The target is UPF0145 protein SAMN05444716_10488 from Streptomyces, or possibly one domain of it: MDIEDFGGGPSAEAEVLVVTTDDVPGRRVARVVGEVFGLTVRSRNLGSQIGSGIKSMFGGELRGLSKTLAETRAQAVERLIEQARARGANAVLAMRYEVSTADFGTEVCAYGTAVVLVDADS

The starting binder is a nanobody of 116 residues: QVQLVESGGGLVRTGGSLRLSCAASGSDLYGWRAKWYRQAPGLQREWIATITLEGKVTYASSVEGRFTGSRENEETVYLYLNNLEPEDTAVYYCEVRDLIGFQSYWGQGTQVTVSS

Here is the predicted structure of the unmutated complex.
């Protein structure tokens, strides 16, 4: 029997649930902890930027950049989760990404509302 | 489309050491956490360590100081089992927790047996 879904062992690490919705079916917000975020900045690679500009002119998918941006999102989400956990939350609701580009590179911010969820029939 | 390979288990004497590995890859797997568990016969599965994407490791109190986790790269993590005792005998599992889709992938487990 797989019991990890509910943290059945005494040493099970609490999981922080992240959703883009305002609620989670079957759960209610017992406490709002506040806004949390995770920031990641990837430095600009001049050689990759030159190649990306050429491919953009021809309309093709820039798979190297797509992969790098996806990895950057994962890192931002990890940092978001750690901030939420450190503040005693078990969930982040309404998570969103903000992506910006500057001279130093690409910034990805994952942000949302950290909360404590409990079962709805309490 | 996630491929997950666990290895490193085996038979070792009391006081011995093993290195477990968990390697995961996939076309849509861009960042993940590893969670290590073990399950001895007749007991509940026990969480023992988490290795984050950036390489931070947290441990259950039952193994802290004897086990060491590390992330080699985006695809591979290790769990070093030191000063093994017969009570450490179990099937060890790696859960790959995807940070984008929030899905989990599990390996088949690797047997660790510690003899007197």
């Amino acid at each position: 029997m797989d019991i990890e879904d509910f943290g059945g062992g005494p040493s099970a690490e609490a999981e922080v649930l992240v959703v883009t919705t305002d609620d989670v079916p079957g759960r209610r917000v017992a406490r709002v902890v506040g806004e949390v975020f995770g920031l990641t900045v990837r430095s600009r690679n001049l050689g990759s930027q030159i190649g990306s500009g050429i491919k953009s002119m021809f309309g093709g998918e820039l798979r190297g950049l797509s992969k790098t941006l996806a990895e950057t999102r994962a890192q931002a989400v990890e940092r978001l989760i750690e901030q939420a956990r450190a503040r005693g939350a078990n969930a982040v609701l309404a998570m969103r990404y903000e992506v910006s580009t500057a001279d130093f590179g690409t910034e990805v911010c994952a942000y949302g509302t950290a909360v404590v969820l409990v079962d709805a029939d309490s | 489309q996630v491929q997950l390979v666990e290895s490193g288990g085996g038979l070792v004497r009391t006081g011995g050491s093993l290195r477990l590995s968990c390697a995961a890859s996939g076309s849509d797997l861009y960042g993940w956490r590893a969670k290590w568990y073990r399950q001895a016969p007749g007991l509940q599965r026990e969480w023992i360590a988490t290795i984050t994407l950036e390489g931070k490791v947290t441990y259950a109190s039952s193994v802290e100081g004897r086990f060491t986790g590390s992330r080699e790269n985006e695809e591979t993590v290790y769990l070093y089992l030191n000063n093994l005792e017969p009570e450490d005998t179990a099937v060890y599992y790696c859960e790959v927790r995807d940070l984008i889709g929030f899905q989990s992938y599990w390996g088949q487990g690797t047997q660790v047996t510690v003899s007197s």

Residues are numbered sequentially along each chain, without an antibody numbering scheme. The site combines a helical stretch of the target, from K67 to E82, with loop residues near its N terminus, including E13, E15 and V18. It is rich in glutamate, with hydrophobic patches at the target's A70, A74 and V77.

All structures here are predictions, and each effect comes from comparing modelled interfaces, with nothing measured. Every variant is built on and compared with the parent, the best design so far. Mutated positions always belong to the binder.

## Variant 1: position 99

L99 in CDR3 rests against the target's A74 and E78. What happens with L to N at position 99?

Result: The variant is predicted to bind worse, and the model finds no reliable way to place it. Asparagine is close to leucine in size but polar, so the loss probably reflects a need for hydrophobic contact here.

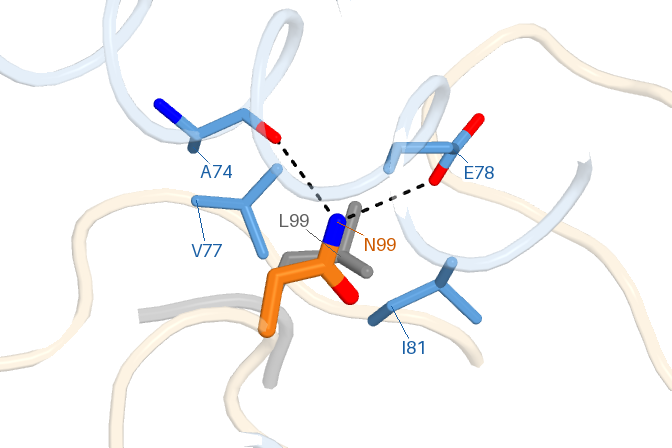
L to N at position 99 near target A74, V77, E78 and I81, with the old side chain gray, the new one orange and target residues blue. Only one of the repeated predictions is pictured each time, with dashes for its possible hydrogen bonds; the text follows the consensus of the predictions, so the two can differ.

## Variant 2: positions 33 and 99

R33 in CDR1 forms salt bridges with the target's E78 and E82, close to its R85. How does R to E at position 33 fare together with L to R at position 99, the contact to target A74 and E78?

Result: Computed binding goes down sharply, and no dependable pose emerges. Glutamate would face two acids, while arginine would bring charge to a hydrophobic contact. Either could be responsible.

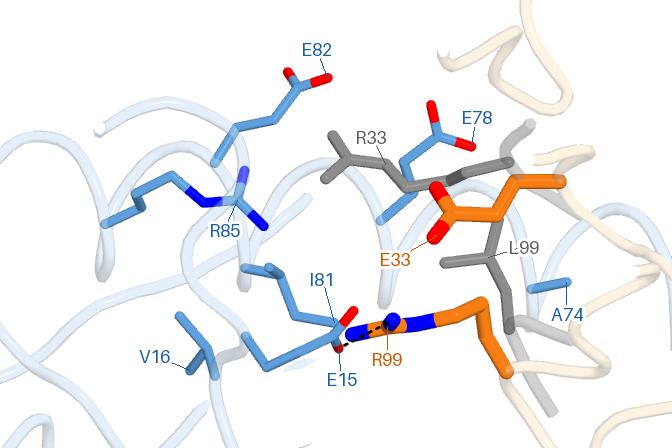
R to E at position 33 and L to R at position 99, with target A74, E78, E82 and R85 among the residues drawn.

## Variant 3: positions 31 and 54

G31 in CDR1 grazes the target's A74. E54 in CDR2 hydrogen bonds to target Q75 and the backbone at the E78 contact, and pairs with target R79, though it also lies near the negative charge of E78. What follows from G to V at position 31 with E to Q at position 54?

Result: This variant is far less likely to bind, by the model, and its placement is uncertain. Valine may crowd the helix or strain the loop, and glutamine cannot form the salt bridge. The two effects cannot be separated.

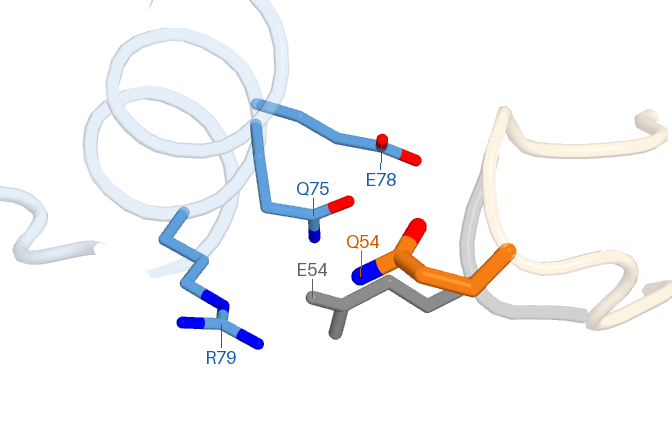
E to Q at position 54, beside target Q75, E78 and R79.

## Variant 4: positions 57 and 95

Neither V57 in CDR2 nor E95 in CDR3 keeps a steady hold on the target. What do V to T at position 57 and E to R at position 95 do?

Result: Predicted affinity increases, and this variant becomes the parent. The pose shifts, and R95 packs against the target's D5 in a salt bridge, while T57 makes no lasting contact. The binder's K35 and R97 gain hydrogen bonds to the backbone of target E13 and V16, respectively. Reversing a negative charge near an acidic loop is a plausible explanation, although neither mutation is tested alone.

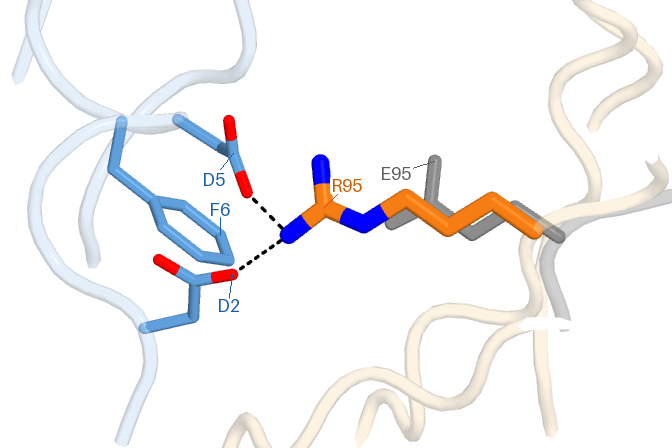
E to R at position 95, beside target D2, D5 and F6.

## Variant 5: position 104

S104 in CDR3 has no consistent target contact. Does S to V at position 104 matter?

Result: The mutation is predicted to strengthen binding and is carried forward. V104 only brushes the target's D2. The binder's R95 adds a salt bridge to target E15, and its E54 loses the hydrogen bond to target Q75. So light a touch explains little; valine, which favors extended backbones, may help by steadying CDR3.

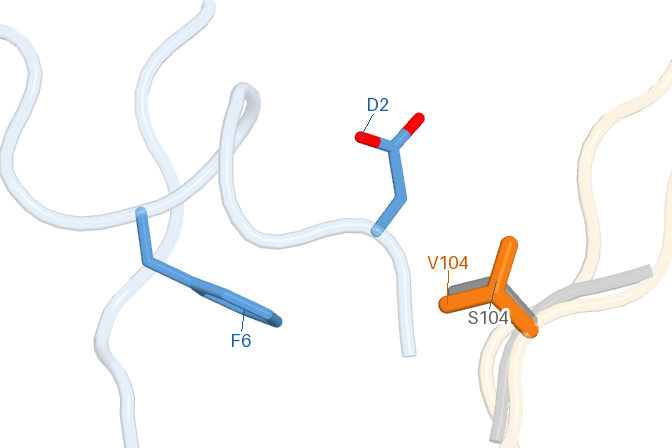
S to V at position 104, beside target D2 and F6.

## Variant 6: position 53

L53 in CDR2 lies against the target's A74, Q75 and E78, with a backbone hydrogen bond to E78. How does its isomer compare, in L to I at position 53?

Result: Computed binding goes down. I53 keeps the other contacts but misses target Q75. The binder also loses a hydrogen bond from T52 to target E78 and a salt bridge from K56 to target E82. Branching closer to the backbone probably alters how CDR2 sits on the helix.

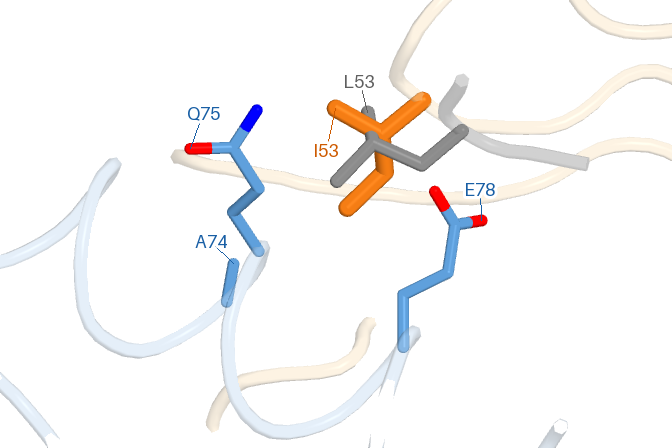
L to I at position 53, beside target A74, Q75 and E78.

## Variant 7: position 30

Y30 in CDR1 spans the target's K67, A70 and E71. What is the effect of Y to I at position 30?

Result: The variant is less likely to bind, by the model. I30 touches target A70 and E71 but not K67, and the binder's R33 loses its salt bridge to target E78. A broad ring seems to cover this stretch better than a short, branched chain.

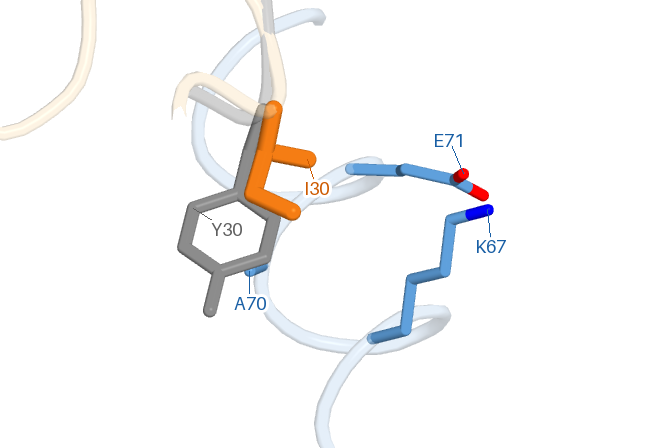
Y to I at position 30, beside target K67, A70 and E71.

## Variant 8: positions 99 and 102

In the parent's CDR3, L99 contacts the target's A74, V77 and E78, and F102 contacts its V18 and V77. What comes of L to V at position 99 plus F to V at position 102?

Result: Predicted affinity decreases steeply. V99 retains only target A74, and V102 touches target M1 instead of its former partners. Both side chains remain hydrophobic, but they appear too short to fill the space. How much each costs is unresolved.

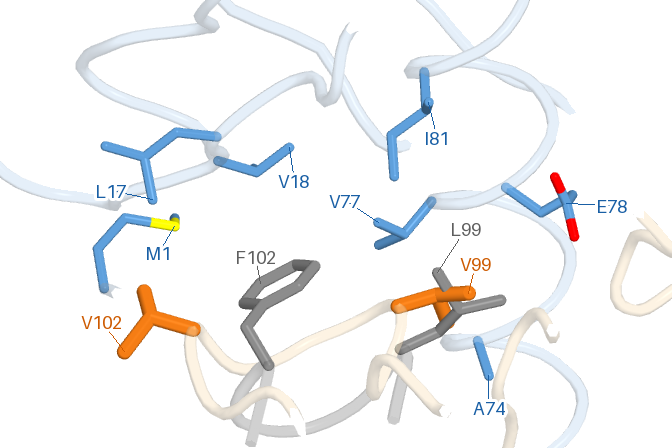
L to V at position 99 and F to V at position 102, with target M1, V18, A74, V77 and E78 among the residues drawn.

## Variant 9: position 31

G31 makes only glancing contact with the target's A74. What does G to R at position 31 bring?

Result: The design is predicted to bind worse. R31 packs against target E71 and A74 and forms a salt bridge with E71, but it sits near the positive target K67. Meanwhile the binder's Y30 loses both K67 and E71. The added side chain apparently displaces its neighbor, at a cost the new salt bridge does not repay.

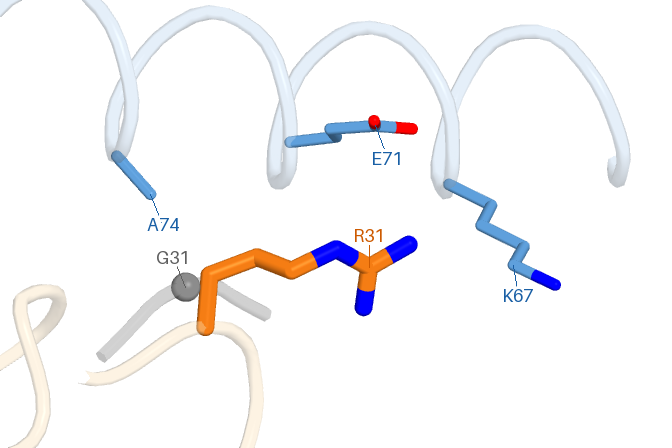
G to R at position 31, beside target K67, E71 and A74.

## Variant 10: position 30

Y30 covers the target's K67, A70 and E71. What happens when its hydroxyl is removed by Y to F at position 30?

Result: Computed binding is essentially unchanged, and the parent stays. F30 touches the same residues, which suggests that the ring does the work.

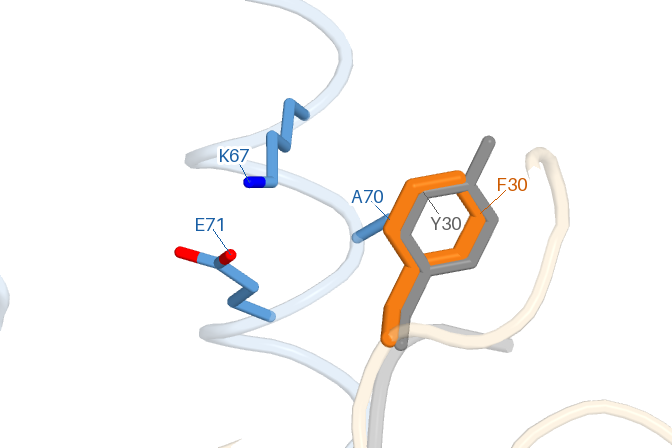
Y to F at position 30, beside target K67, A70 and E71.

## Variant 11: position 102

F102 leans on the target's V18 and V77. How does F to H at position 102 turn out?

Result: The variant is more likely to bind, by the model, and becomes the parent. H102 keeps target V18 but gives up V77. Elsewhere, the binder's E54 regains its hydrogen bond to target Q75, its W47 leaves target A12, and its E74 no longer sits near the like charge of target E71. The local contacts do not explain the gain, though a smaller, more polar ring may let the interface settle differently.

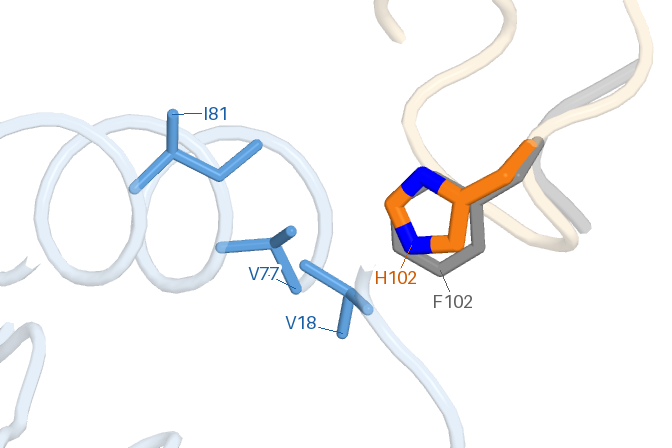
F to H at position 102, beside target V18, V77 and I81.

## Variant 12: positions 30 and 35

Y30 lies across the target's K67, A70 and E71. K35, also in CDR1, hydrogen bonds to the backbone of target E13 and packs against target E15. What about Y to D at position 30 with K to E at position 35?

Result: The pair is predicted to weaken binding greatly. D30 forms a salt bridge with target K67 and still touches A70, but E35 has no stable partner. Contacts from the binder's T52, E54 and R97 also disappear. Losing the ring and adding negative charge against an acidic surface could both contribute.

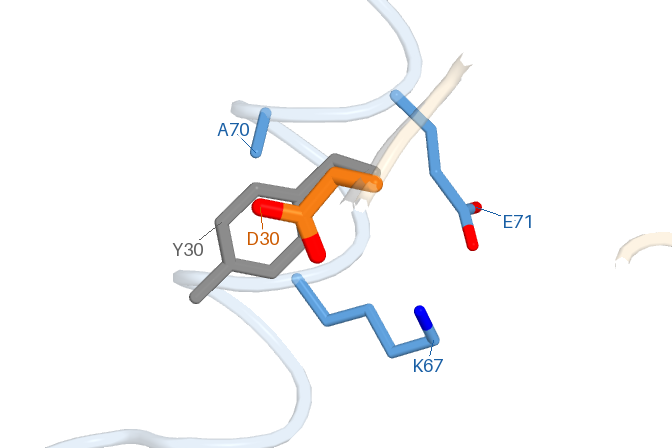
Y to D at position 30, beside target K67, A70 and E71.

## Variant 13: positions 31 and 102

G31 skims the target's A74, and H102 contacts its V18. How do G to V at position 31 and H to Y at position 102 fare together?

Result: Computed binding goes down a long way, leaving no trustworthy pose. Every variant that replaces G31 scores below its parent, which casts suspicion on valine, but the larger ring at 102 may share the blame.

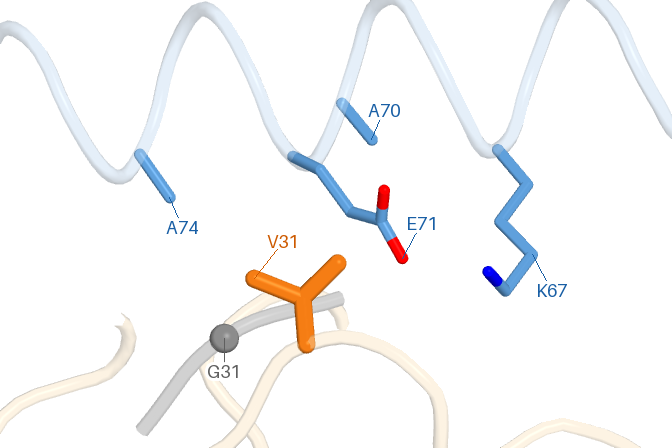
G to V at position 31, beside target K67, A70, E71 and A74.

## Variant 14: position 35

K35 meets the target's E15 and the backbone of its E13. What changes with K to Y at position 35?

Result: Predicted affinity holds about level, so the parent is kept. Y35 packs against target E15 and hydrogen bonds to it. The binder's R33 and W47 gain packing, while its T52 loses the hydrogen bond to target E78. A long hydrogen bond donor seems sufficient here, even without positive charge.

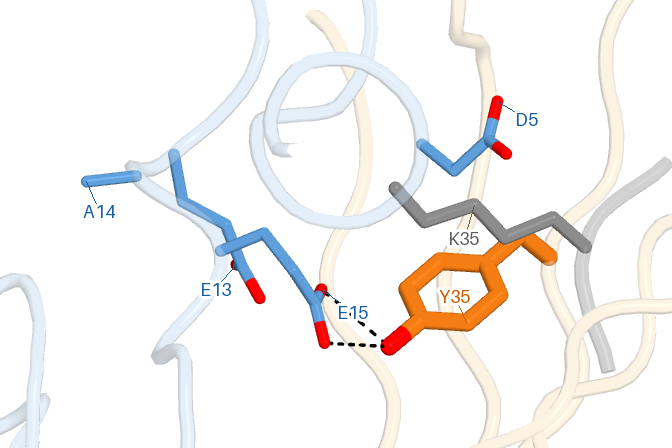
K to Y at position 35, beside target D5, E13, A14 and E15.

## Variant 15: position 30

Y30 still touches the target's K67, A70 and E71. What does Y to F at position 30 do in a parent that carries H102?

Result: The variant is predicted to bind about as well as the parent and is not adopted. F30 preserves the same contacts, again suggesting that the hydroxyl is dispensable.

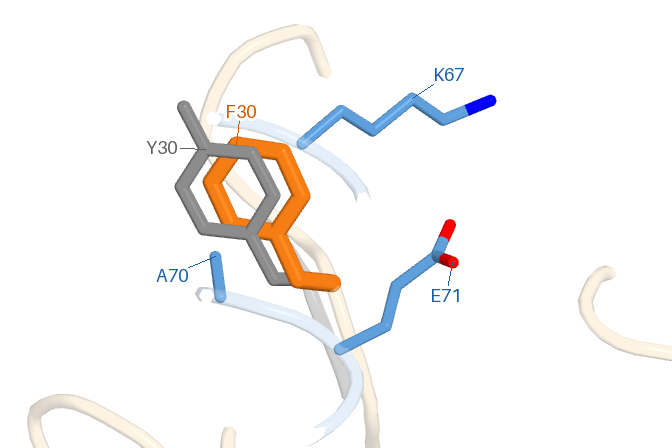
Y to F at position 30, shown with target K67, A70 and E71.

## Variant 16: position 99

L99 sits against the target's A74, V77 and E78. How does an aromatic side chain do, with L to Y at position 99?

Result: Predicted affinity decreases markedly, and the model cannot settle on a pose. Tyrosine is probably too bulky. Together with the asparagine, arginine and valine variants, this points to a space suited to leucine in both size and chemistry.

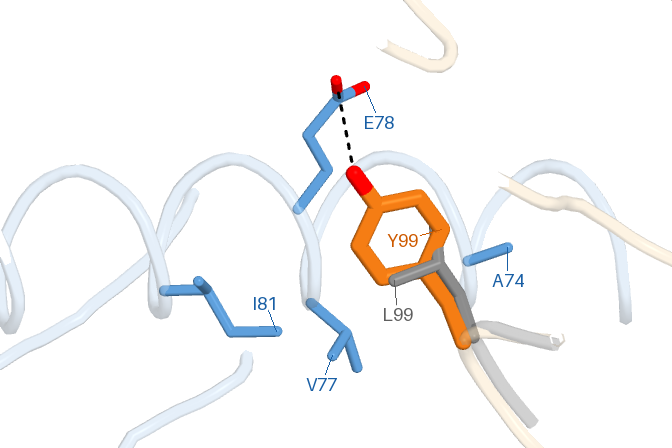
L to Y at position 99, beside target A74, V77, E78 and I81.

## Variant 17: position 52

T52 in CDR2 hydrogen bonds to the target's E78. What is the outcome of T to R at position 52?

Result: The design is about as likely to bind as before, by the model, and the parent stands. R52 forms salt bridges with target E13 and E82 and packs against E78 and E82, but approaches the positive target R85. The binder's K35 loses its hydrogen bond to target E13, and its E54 loses packing on target R79. The gains and losses seem to cancel.

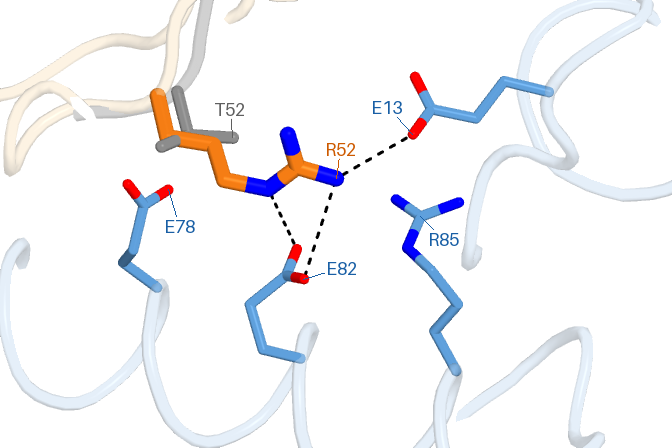
T to R at position 52, beside target E13, E78, E82 and R85.

## Variant 18: position 103

Q103 in CDR3 has no persistent contact with the target. Does Q to R at position 103 make a difference?

Result: Computed binding barely moves, and the mutation is not kept. R103 finds no steady partner either, so added positive charge appears to offer little where it cannot reach an acid.

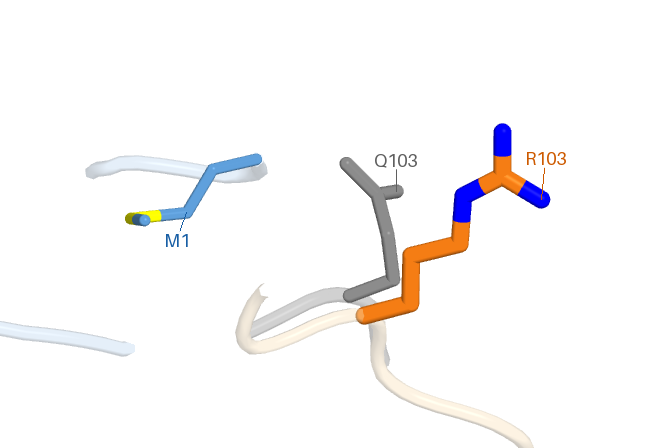
Q to R at position 103, near target M1.

## The resulting design

The best design overall comes from variant 11: QVQLVESGGGLVRTGGSLRLSCAASGSDLYGWRAKWYRQAPGLQREWIATITLEGKTTYASSVEGRFTGSRENEETVYLYLNNLEPEDTAVYYCRVRDLIGHQVYWGQGTQVTVSS

It carries V to T at position 57, E to R at position 95, F to H at position 102 and S to V at position 104, where the valine now rests on the target's F6. It is predicted to bind far better than the starting nanobody, with moderate confidence in the modelled interface.

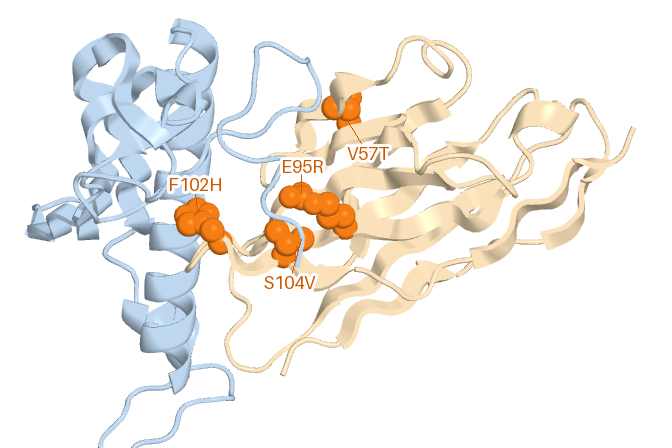
The whole final complex, with the target pale blue, the binder pale orange and the side chains that differ from the start as orange spheres.

## What this target wants

Along the target's helix, the predictions favor closely fitting shapes. The binder does best with an aromatic ring at 30, either Y or F, glycine at 31, and leucine at 53 and 99. Its I100, never varied, adds packing on target R73 and A74.

Around that core, the predictions favor complementary charges. The binder's R33 and K56 pair with the helix's glutamates, and its E54 with target R79. At the target's N-terminal loop, the binder's R95 reaches D5 and E15, and its R97 also reaches E15. These roles are inferred largely from contacts, since none of these positions is varied alone. Position 35 accepts lysine or tyrosine as a hydrogen bond donor, while histidine is preferred at 102 and valine at 104.

The predictions argue against replacing G31, shortening the side chain at 30, swapping L53 for isoleucine, changing the size or polarity of L99, and probably placing acids at 33 or 35. New salt bridges bring no predicted benefit when they come at the expense of existing contacts.